Student: The target is a GNAT acetyltransferase domain-containing protein from Bacillota, possibly just one domain of it: MEKKRVAQIFDTSNKEVIAREILEALPDWFGIPEAREDYILESVHQPFFVAKEGRQALGFLCLKETGKDTVELAVMGVLKEFHRHGVGRELFAAAKEYAAGEQYSFKPWF

The starting antibody Fv, numbered sequentially along each chain, is: VH: QVQLQQPGTDLVKPGASVKLSCKASGYTFTKFGMHWVKQRPGQGLEWIGNIYIRSERINQNEKFKNKATLTVDKSSSTAYMHLSSLTSEDSAVYYCAILSRGIGYWGQGTTLTVSS VL: DIVMTQSQKFMSTSVGDRVSVTCKASQNVYNRLAWYQQKPGQSPKALIYSASNRYSGVPDRFTGSGSGTDFTLTISDVQSEDLTEYFCEQRYNIPFTFGGGTKLEIK

Structure prediction before any mutation:
């Protein structure tokens, strides 16, 4: 399969591994260790979407519930070499579909 | 009114395949994912998987990955579940359902009987 | 898989009573818990989502409570039509899993 795919991830260990791999590869955006660890630890309990090519994770996105009927972007990371390849757009599309399907208002950052 | 219409019964032979349908009406078909659930006496309710209609993304119970295939036809607002290599263990009532926050609807179920 | 246990398979009650159906998860499912009602020969009917929110049209005598691993469906002022079966479901992790069910019977 050549085609990028976004999937929702549920497994706590898989979420942690993916979040750590991606965020630690982005020191220019996630260079403060304590903040990075907080994102990783919180991600395992959040709706979690990953973009993959084969077995490699290219990026991920997590949502957090911030009100009765609202989700917001909690964290998003895309490997630098895959910026401007549509990965972020695909991750947002999956998050929007999830939010709509669960009747959440979605508040993205940016 | 939201409605999920399923055929009431289907009788099939062991080893065959069947494609169960779920026709949706009364809402925007692409808004909510469609879930499929199996019910047998003594086995309770088992979640098979769901499909998001617009993207066709599937989350599936690993137990059913070689048994059930979920698809949709957007033009007819119909969700499908294909069951392969049928055995007596596949005899059950199969429901399609919307299982979302604030909206929950179940089809009436299709009773599948696999009999030689 | 997350196991959902409804320890009482049958419960006896009377019309007008208050009864509580319990559900225990084998691990933390936060508030990702739903309750369903199923009458004989019918499909399930959605009662509660996110542990404590009633679906539209569900009478307010049905109340969901709990979080984490311990959840309760409470029916106040039990009506004759409530004497049927109730299932919990966790929607925290796939496969989503159901409890074994609790049948309410007339005392």
């Amino acid at each position: 399969m050549e085609k990028k795919r976004v999937a929702q991830i549920f497994d706590t260990s898989n979420k942690e591994v993916i979040a750590r791999e991606i965020l630690e590869a982005l020191p220019d955006w996630f260079g403060i260790p304590e903040a990075r660890e907080d994102y990783i630890l919180e991600s395992v309990h959040q709706p979690f979407f990953v973009a993959k090519e084969g077995r490699q994770a290219l990026g991920f996105l997590c949502l957090k519930e911030t009100g009765k009927d609202t989700v917001e972007l909690a964290v998003m990371g895309v490997l630098k070499e895959f910026h401007r390849h549509g990965v972020g757009r695909e991750l947002f599309a999956a998050a929007k579909e999830y939010a709509a399907g669960e009747q959440y208002s979605f508040k993205p950052w940016f | 009114q939201v409605q999920l219409q399923q055929p009431g019964t289907d009788l099939v032979k062991p080893g065959a395949s069947v494609k169960l349908s779920c026709k949706a009406s009364g809402y925007t078909f692409t808004k909510f994912g469609m879930h499929w659930v199996k019910q047998r006496p003594g086995q309770g309710l088992e979640w098979i998987g769901n499909i998001y209609i617009r993207s066709e993304r599937i989350n599936q119970n690993e137990k059913f990955k070689n048994k059930a295939t979920l698809t949709v036809d957007k033009s007819s607002s119909t969700a499908y579940m294909h069951l392969s290599s049928l055995t007596s263990e596949d005899s059950a009532v199969y429901y399609c359902a919307i299982l979302s926050r604030g909206i929950g609807y179940w089809g009436q179920g299709t009773t599948l009987t696999v009999s030689s | 898989d997350i196991v959902m246990t409804q320890s009482q398979k049958f419960m006896s009650t009377s019309v007008g009573d208050r009864v509580s159906v319990t559900c225990k998860a084998s691990q933390n499912v936060y508030n990702r818990l739903a309750w369903y009602q199923q009458k004989p020969g019918q499909s399930p009917k959605a009662l509660i989502y996110s542990a404590s929110n009633r679906y539209s049209g569900v009478p307010d005598r049905f109340t969901g409570s709990g979080s984490g691993t311990d959840f309760t469906l409470t029916i106040s002022d039990v009506q004759s039509e409530d004497l049927t079966e109730y299932f919990c479901e966790q929607r925290y992790n796939i496969p989503f899993t159901f409890g074994g069910g609790t049948k309410l019977e007339i005392k």

How does it sit on the target?

Tutor: All the structures and binding outcomes here are computational estimates, and none has been measured. In CDR-H3, heavy-chain S100 and R101 meet the end of a target helix and the loops around D69 and Q103. Heavy-chain F32 rests against the target's G101 and Q103, while heavy-chain Y52, S55 and R57 gather around its helical E97.

Light-chain R32 pairs with the target's E65, and light-chain Y30 meets its H45. Heavy-chain N59 and light-chain N93, I94 and F96 surround the target's F10.

Student: What does heavy-chain S100->T, in CDR-H3, do?

Tutor: It is predicted to diminish binding sharply. Serine hydrogen-bonds to the backbone of the target's G101, but with threonine the complex cannot be modelled reliably. Threonine keeps the hydroxyl, so its extra methyl may crowd a close approach to the helix end. The starting design remains the baseline, our best so far.

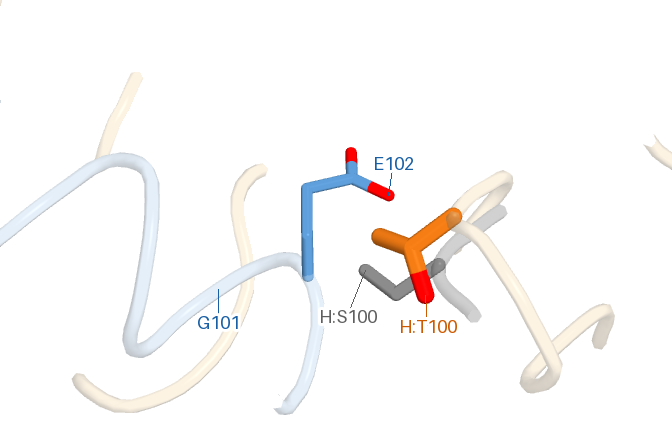
Heavy-chain S100->T beside the target's G101 and E102, with the old side chain gray, the new one orange and target residues blue. Here and below, any dashes link polar atoms that lie close in one sampled model; the discussion ignores those that don't recur across predictions.

Student: And light-chain R32->K, in CDR-L1?

Tutor: This mutation is predicted to boost binding, and the design becomes the baseline. Both arginine and lysine form a salt bridge with E65, on a target strand. Lysine's smaller charged tip might fit more comfortably, but the contacts alone don't explain the gain.

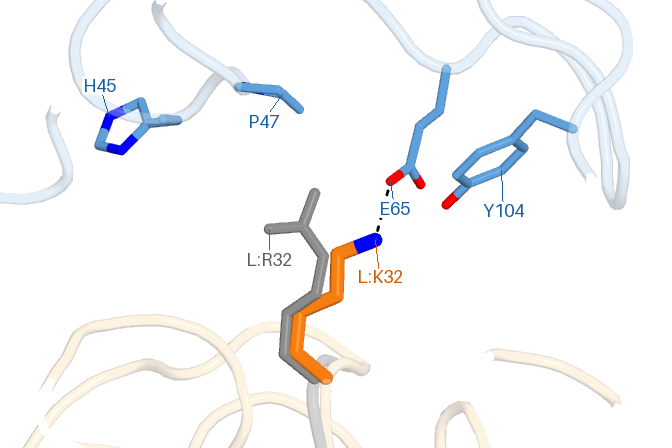
Light-chain R32->K with the target's H45, P47, E65 and Y104.

Student: How does heavy-chain G102->D fare in CDR-H3?

Tutor: It is predicted to diminish binding, so glycine stays. Glycine only grazes the target's Q103. Aspartate lies against that residue and hydrogen-bonds to it, and heavy-chain I103 also comes into contact. However, heavy-chain R101 loses the hydrogen bond from its own backbone to the target's Q103. The added contacts may come at the cost of a loop shape that glycine's flexibility allows.

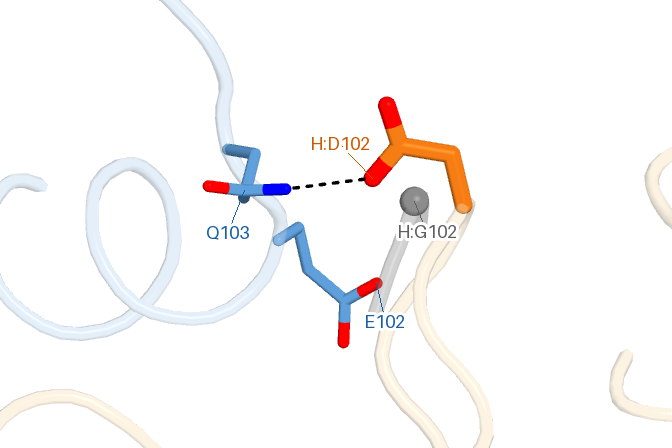
Heavy-chain G102->D near the target's E102 and Q103.

Student: What about its neighbour, with heavy-chain R101->H?

Tutor: Predicted binding is greatly diminished, and we keep arginine. It forms a salt bridge with the target's D69 and hydrogen-bonds to the backbone of K68, E102 and Q103. Its own backbone bonds to the target's E102 and Q103, and it nestles against E102 and Y104. Histidine yields no trustworthy placement of the antibody. Being shorter and mostly uncharged, it probably cannot bridge those target loops.

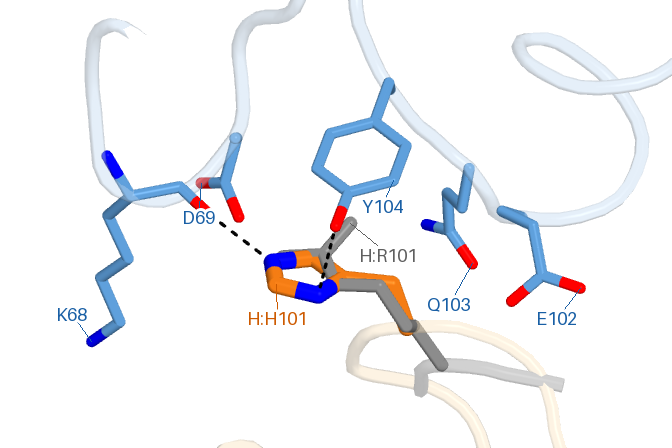
Heavy-chain R101->H among the target's K68, D69, E102, Q103 and Y104.

Student: What happens with heavy-chain S100->D?

Tutor: That is predicted to diminish binding severely, so serine stays. Where serine bonds to the backbone of the target's G101, aspartate leaves the whole arrangement uncertain. A helix's closing end exposes carbonyl oxygens, which suit a hydrogen-bond donor better than an acid. Threonine and aspartate are also both larger than serine, suggesting that room is limited.

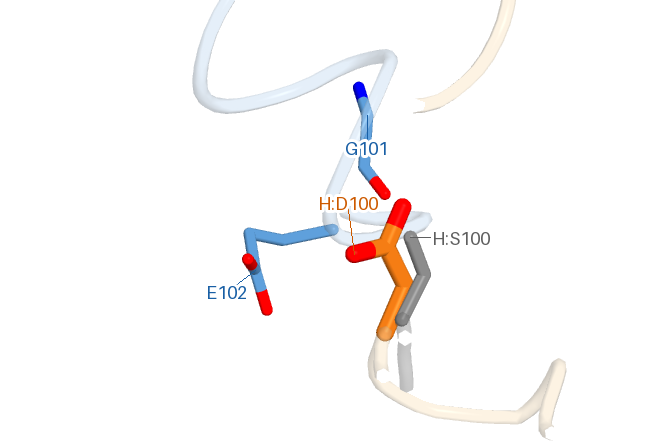
Heavy-chain S100->D next to the target's G101 and E102.

Student: And heavy-chain R101->Y?

Tutor: The design is set aside, with a steep predicted drop in binding. No dependable complex emerges to replace arginine's network. Tyrosine has length and a hydroxyl, but it cannot form the salt bridge with the target's D69, and its rigid ring may be unable to follow arginine's path.

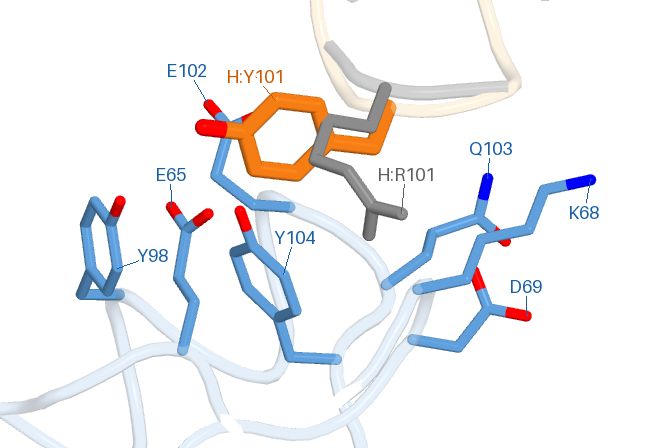
Heavy-chain R101->Y laid onto the earlier design's pose, with target residues including K68, D69, E102, Q103 and Y104.

Student: In CDR-H2, what comes of heavy-chain R57->M?

Tutor: Binding is predicted to stay about the same, and the baseline holds. In this baseline, arginine pairs with the target's E97, touches V6 and A94, and hydrogen-bonds to the V6 backbone. Methionine instead lies against the target's A7, Q8 and F49, while heavy-chain R54 gains a backbone hydrogen bond to E97. The new contacts seem to offset the old, so this salt bridge looks replaceable.

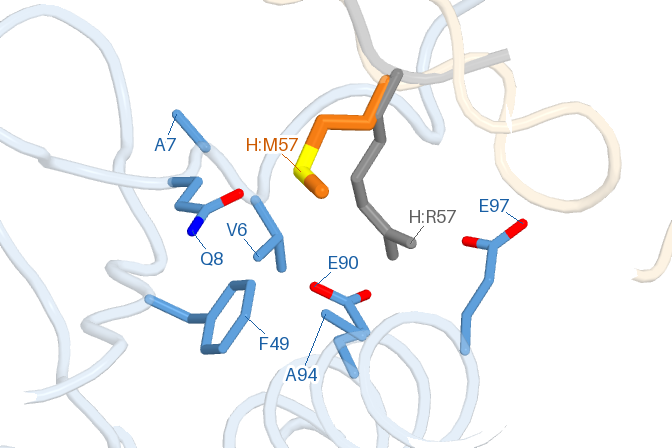
Heavy-chain R57->M with target residues including V6, A7, Q8, F49, A94 and E97.

Student: What about light-chain Y30->H, in CDR-L1?

Tutor: It leaves predicted binding essentially unchanged and is not carried forward. Tyrosine leans on H45, in a target helix, and hydrogen-bonds to it. The shorter histidine makes no lasting contact with the target. That suggests the tyrosine's interaction contributes little, perhaps because water can satisfy the same polar groups.

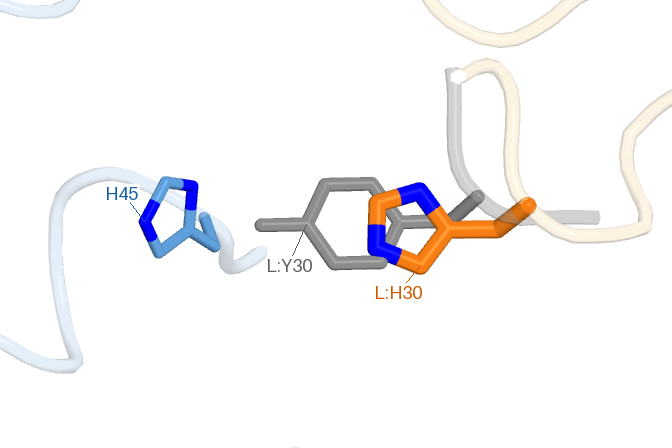
Light-chain Y30->H beside the target's H45.

Student: And heavy-chain S55->A, in CDR-H2?

Tutor: Alanine is predicted to diminish binding markedly, so we retain serine. Serine hydrogen-bonds to the target's E97 through both its backbone and its hydroxyl, whereas alanine keeps only the backbone bond. Heavy-chain Y52 also loses contact with E97, and heavy-chain R101 loses its hydrogen bond to the target's Q103 backbone. This small hydroxyl may therefore help seat the heavy chain well beyond its own loop.

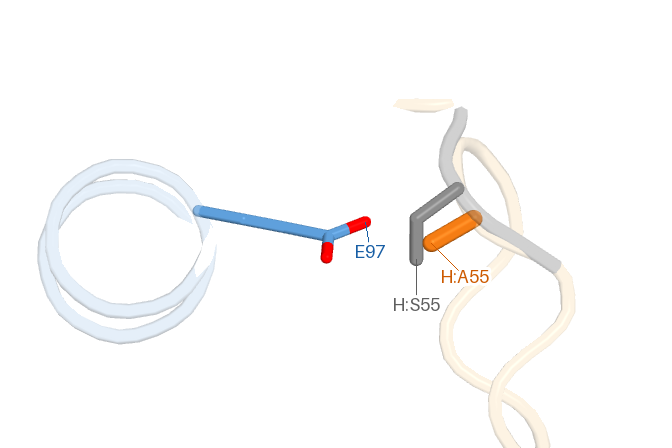
Heavy-chain S55->A at the target's E97.

Student: How does heavy-chain R101->F do?

Tutor: Here binding is predicted to diminish drastically, and the baseline stands. The antibody finds no convincing position on the target. Phenylalanine offers a hydrophobic surface, but its ring has neither a charge for the target's D69 nor donors for the backbone oxygens that arginine reaches. Bulk alone appears insufficient.

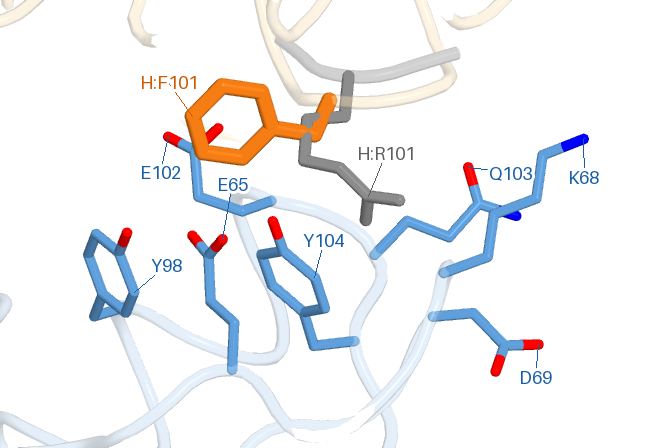
Heavy-chain R101->F amid target residues including D69, Y98, E102, Q103 and Y104.

Student: And heavy-chain R101->K?

Tutor: Lysine is also predicted to diminish binding greatly, so arginine remains. Although the positive charge survives, the modelled complex is again unreliable. Arginine's broad, flat guanidinium group can donate hydrogen bonds in several directions while pairing with the target's D69. Together, the substitutions here suggest that this geometry is needed along with the charge.

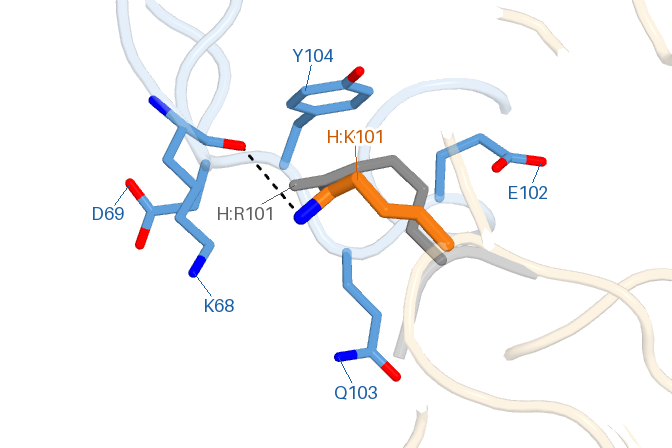
Heavy-chain R101->K with the target's K68, D69, E102, Q103 and Y104.

Student: What does light-chain K32->Y do?

Tutor: It brings a large predicted loss of binding, and lysine stays. Tyrosine cannot reproduce the salt bridge to the target's E65, and the design has no well-defined bound arrangement. Since both arginine and lysine make that bridge, the site probably wants a flexible, positive side chain, although the ring's bulk could also matter.

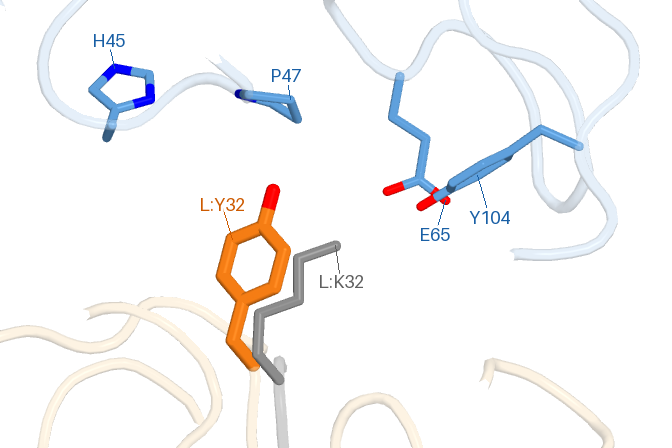
Light-chain K32->Y near the target's H45, P47, E65 and Y104.

Student: And heavy-chain R54->Y, in CDR-H2?

Tutor: The prediction shows little change in binding, so the baseline is kept. Arginine and tyrosine each just brush the target's E97. This side chain seems peripheral, which would explain why such different chemistries fare alike. A positive residue near an acid need not form a useful salt bridge.

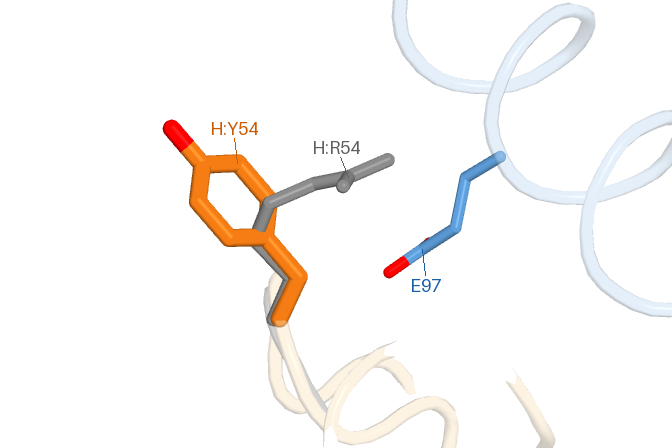
Heavy-chain R54->Y near the target's E97.

Student: What about heavy-chain R57->D?

Tutor: That mutation is predicted to diminish binding heavily and is dropped. Arginine reaches the target's V6, A94 and E97, but aspartate gives no credible complex. Neutral methionine is tolerated, so losing the positive charge is unlikely to be the whole reason. Aspartate may be repelled by the target's E97, and it is probably too short and polar to make methionine's alternative contacts.

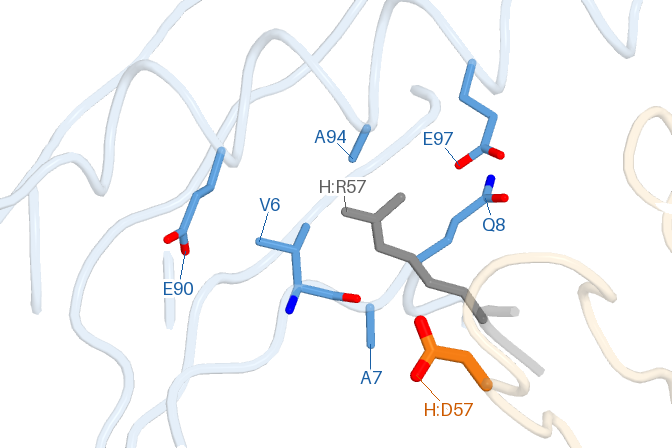
Heavy-chain R57->D with target residues including V6, Q8, A94 and E97.

Student: In CDR-H1, how does heavy-chain G33->P fare?

Tutor: Proline is predicted to boost binding, making this design the new baseline. Glycine has no consistent target contact, while proline's ring settles against the target's G101. That residue has no side chain, so a compact nonpolar group can approach its backbone closely. Proline may also stiffen the antibody loop in a useful shape.

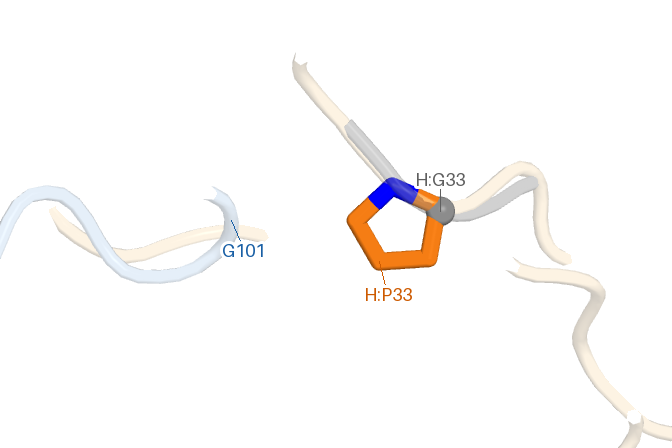
Heavy-chain G33->P beside the target's G101.

Student: And light-chain Y92->V, in CDR-L3?

Tutor: Predicted binding holds roughly level, and tyrosine stays. It only skims the target's F10, V44 and H45, and valine keeps just a faint touch on F10. The ring apparently adds little at this edge of the interface.

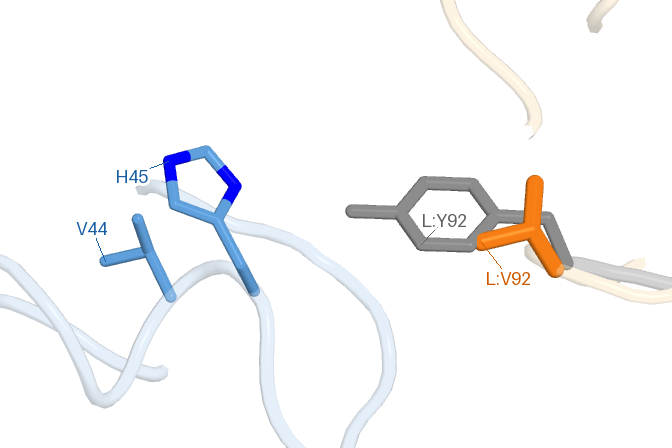
Light-chain Y92->V near the target's V44 and H45.

Student: Which design is best overall?

Tutor: The one carrying light-chain R32->K and heavy-chain G33->P, which together are predicted to boost binding greatly over the start. Its interface is modelled with confidence, and light-chain K32 now also hydrogen-bonds to the target's Y104. Its sequence is: VH: QVQLQQPGTDLVKPGASVKLSCKASGYTFTKFPMHWVKQRPGQGLEWIGNIYIRSERINQNEKFKNKATLTVDKSSSTAYMHLSSLTSEDSAVYYCAILSRGIGYWGQGTTLTVSS VL: DIVMTQSQKFMSTSVGDRVSVTCKASQNVYNKLAWYQQKPGQSPKALIYSASNRYSGVPDRFTGSGSGTDFTLTISDVQSEDLTEYFCEQRYNIPFTFGGGTKLEIK

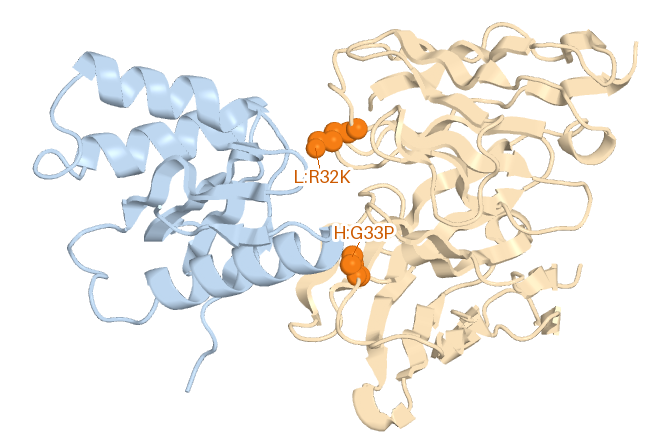
The whole final complex, with the target pale blue, the binder pale orange and the side chains that differ from the start as orange spheres.

Student: So what does this target want from a binder?

Tutor: The predictions favor arginine at heavy-chain 101, linking the target's D69 to nearby backbone, with serine before it and glycine after. They favor serine at heavy-chain 55 for the target's E97, proline at heavy-chain 33 against its G101, and lysine at light-chain 32 for its E65. The contacts around the target's F10 largely persist, though their importance is untested.

Heavy-chain 54 and light-chain 30 and 92 look more forgiving, and heavy-chain 57 accepts arginine or methionine. The predictions argue against acids at heavy-chain 57, 100 and 102, rings at heavy-chain 101, and tyrosine at light-chain 32. They also warn against seemingly mild swaps where the fit appears precise: heavy-chain S55->A, S100->T and R101->K.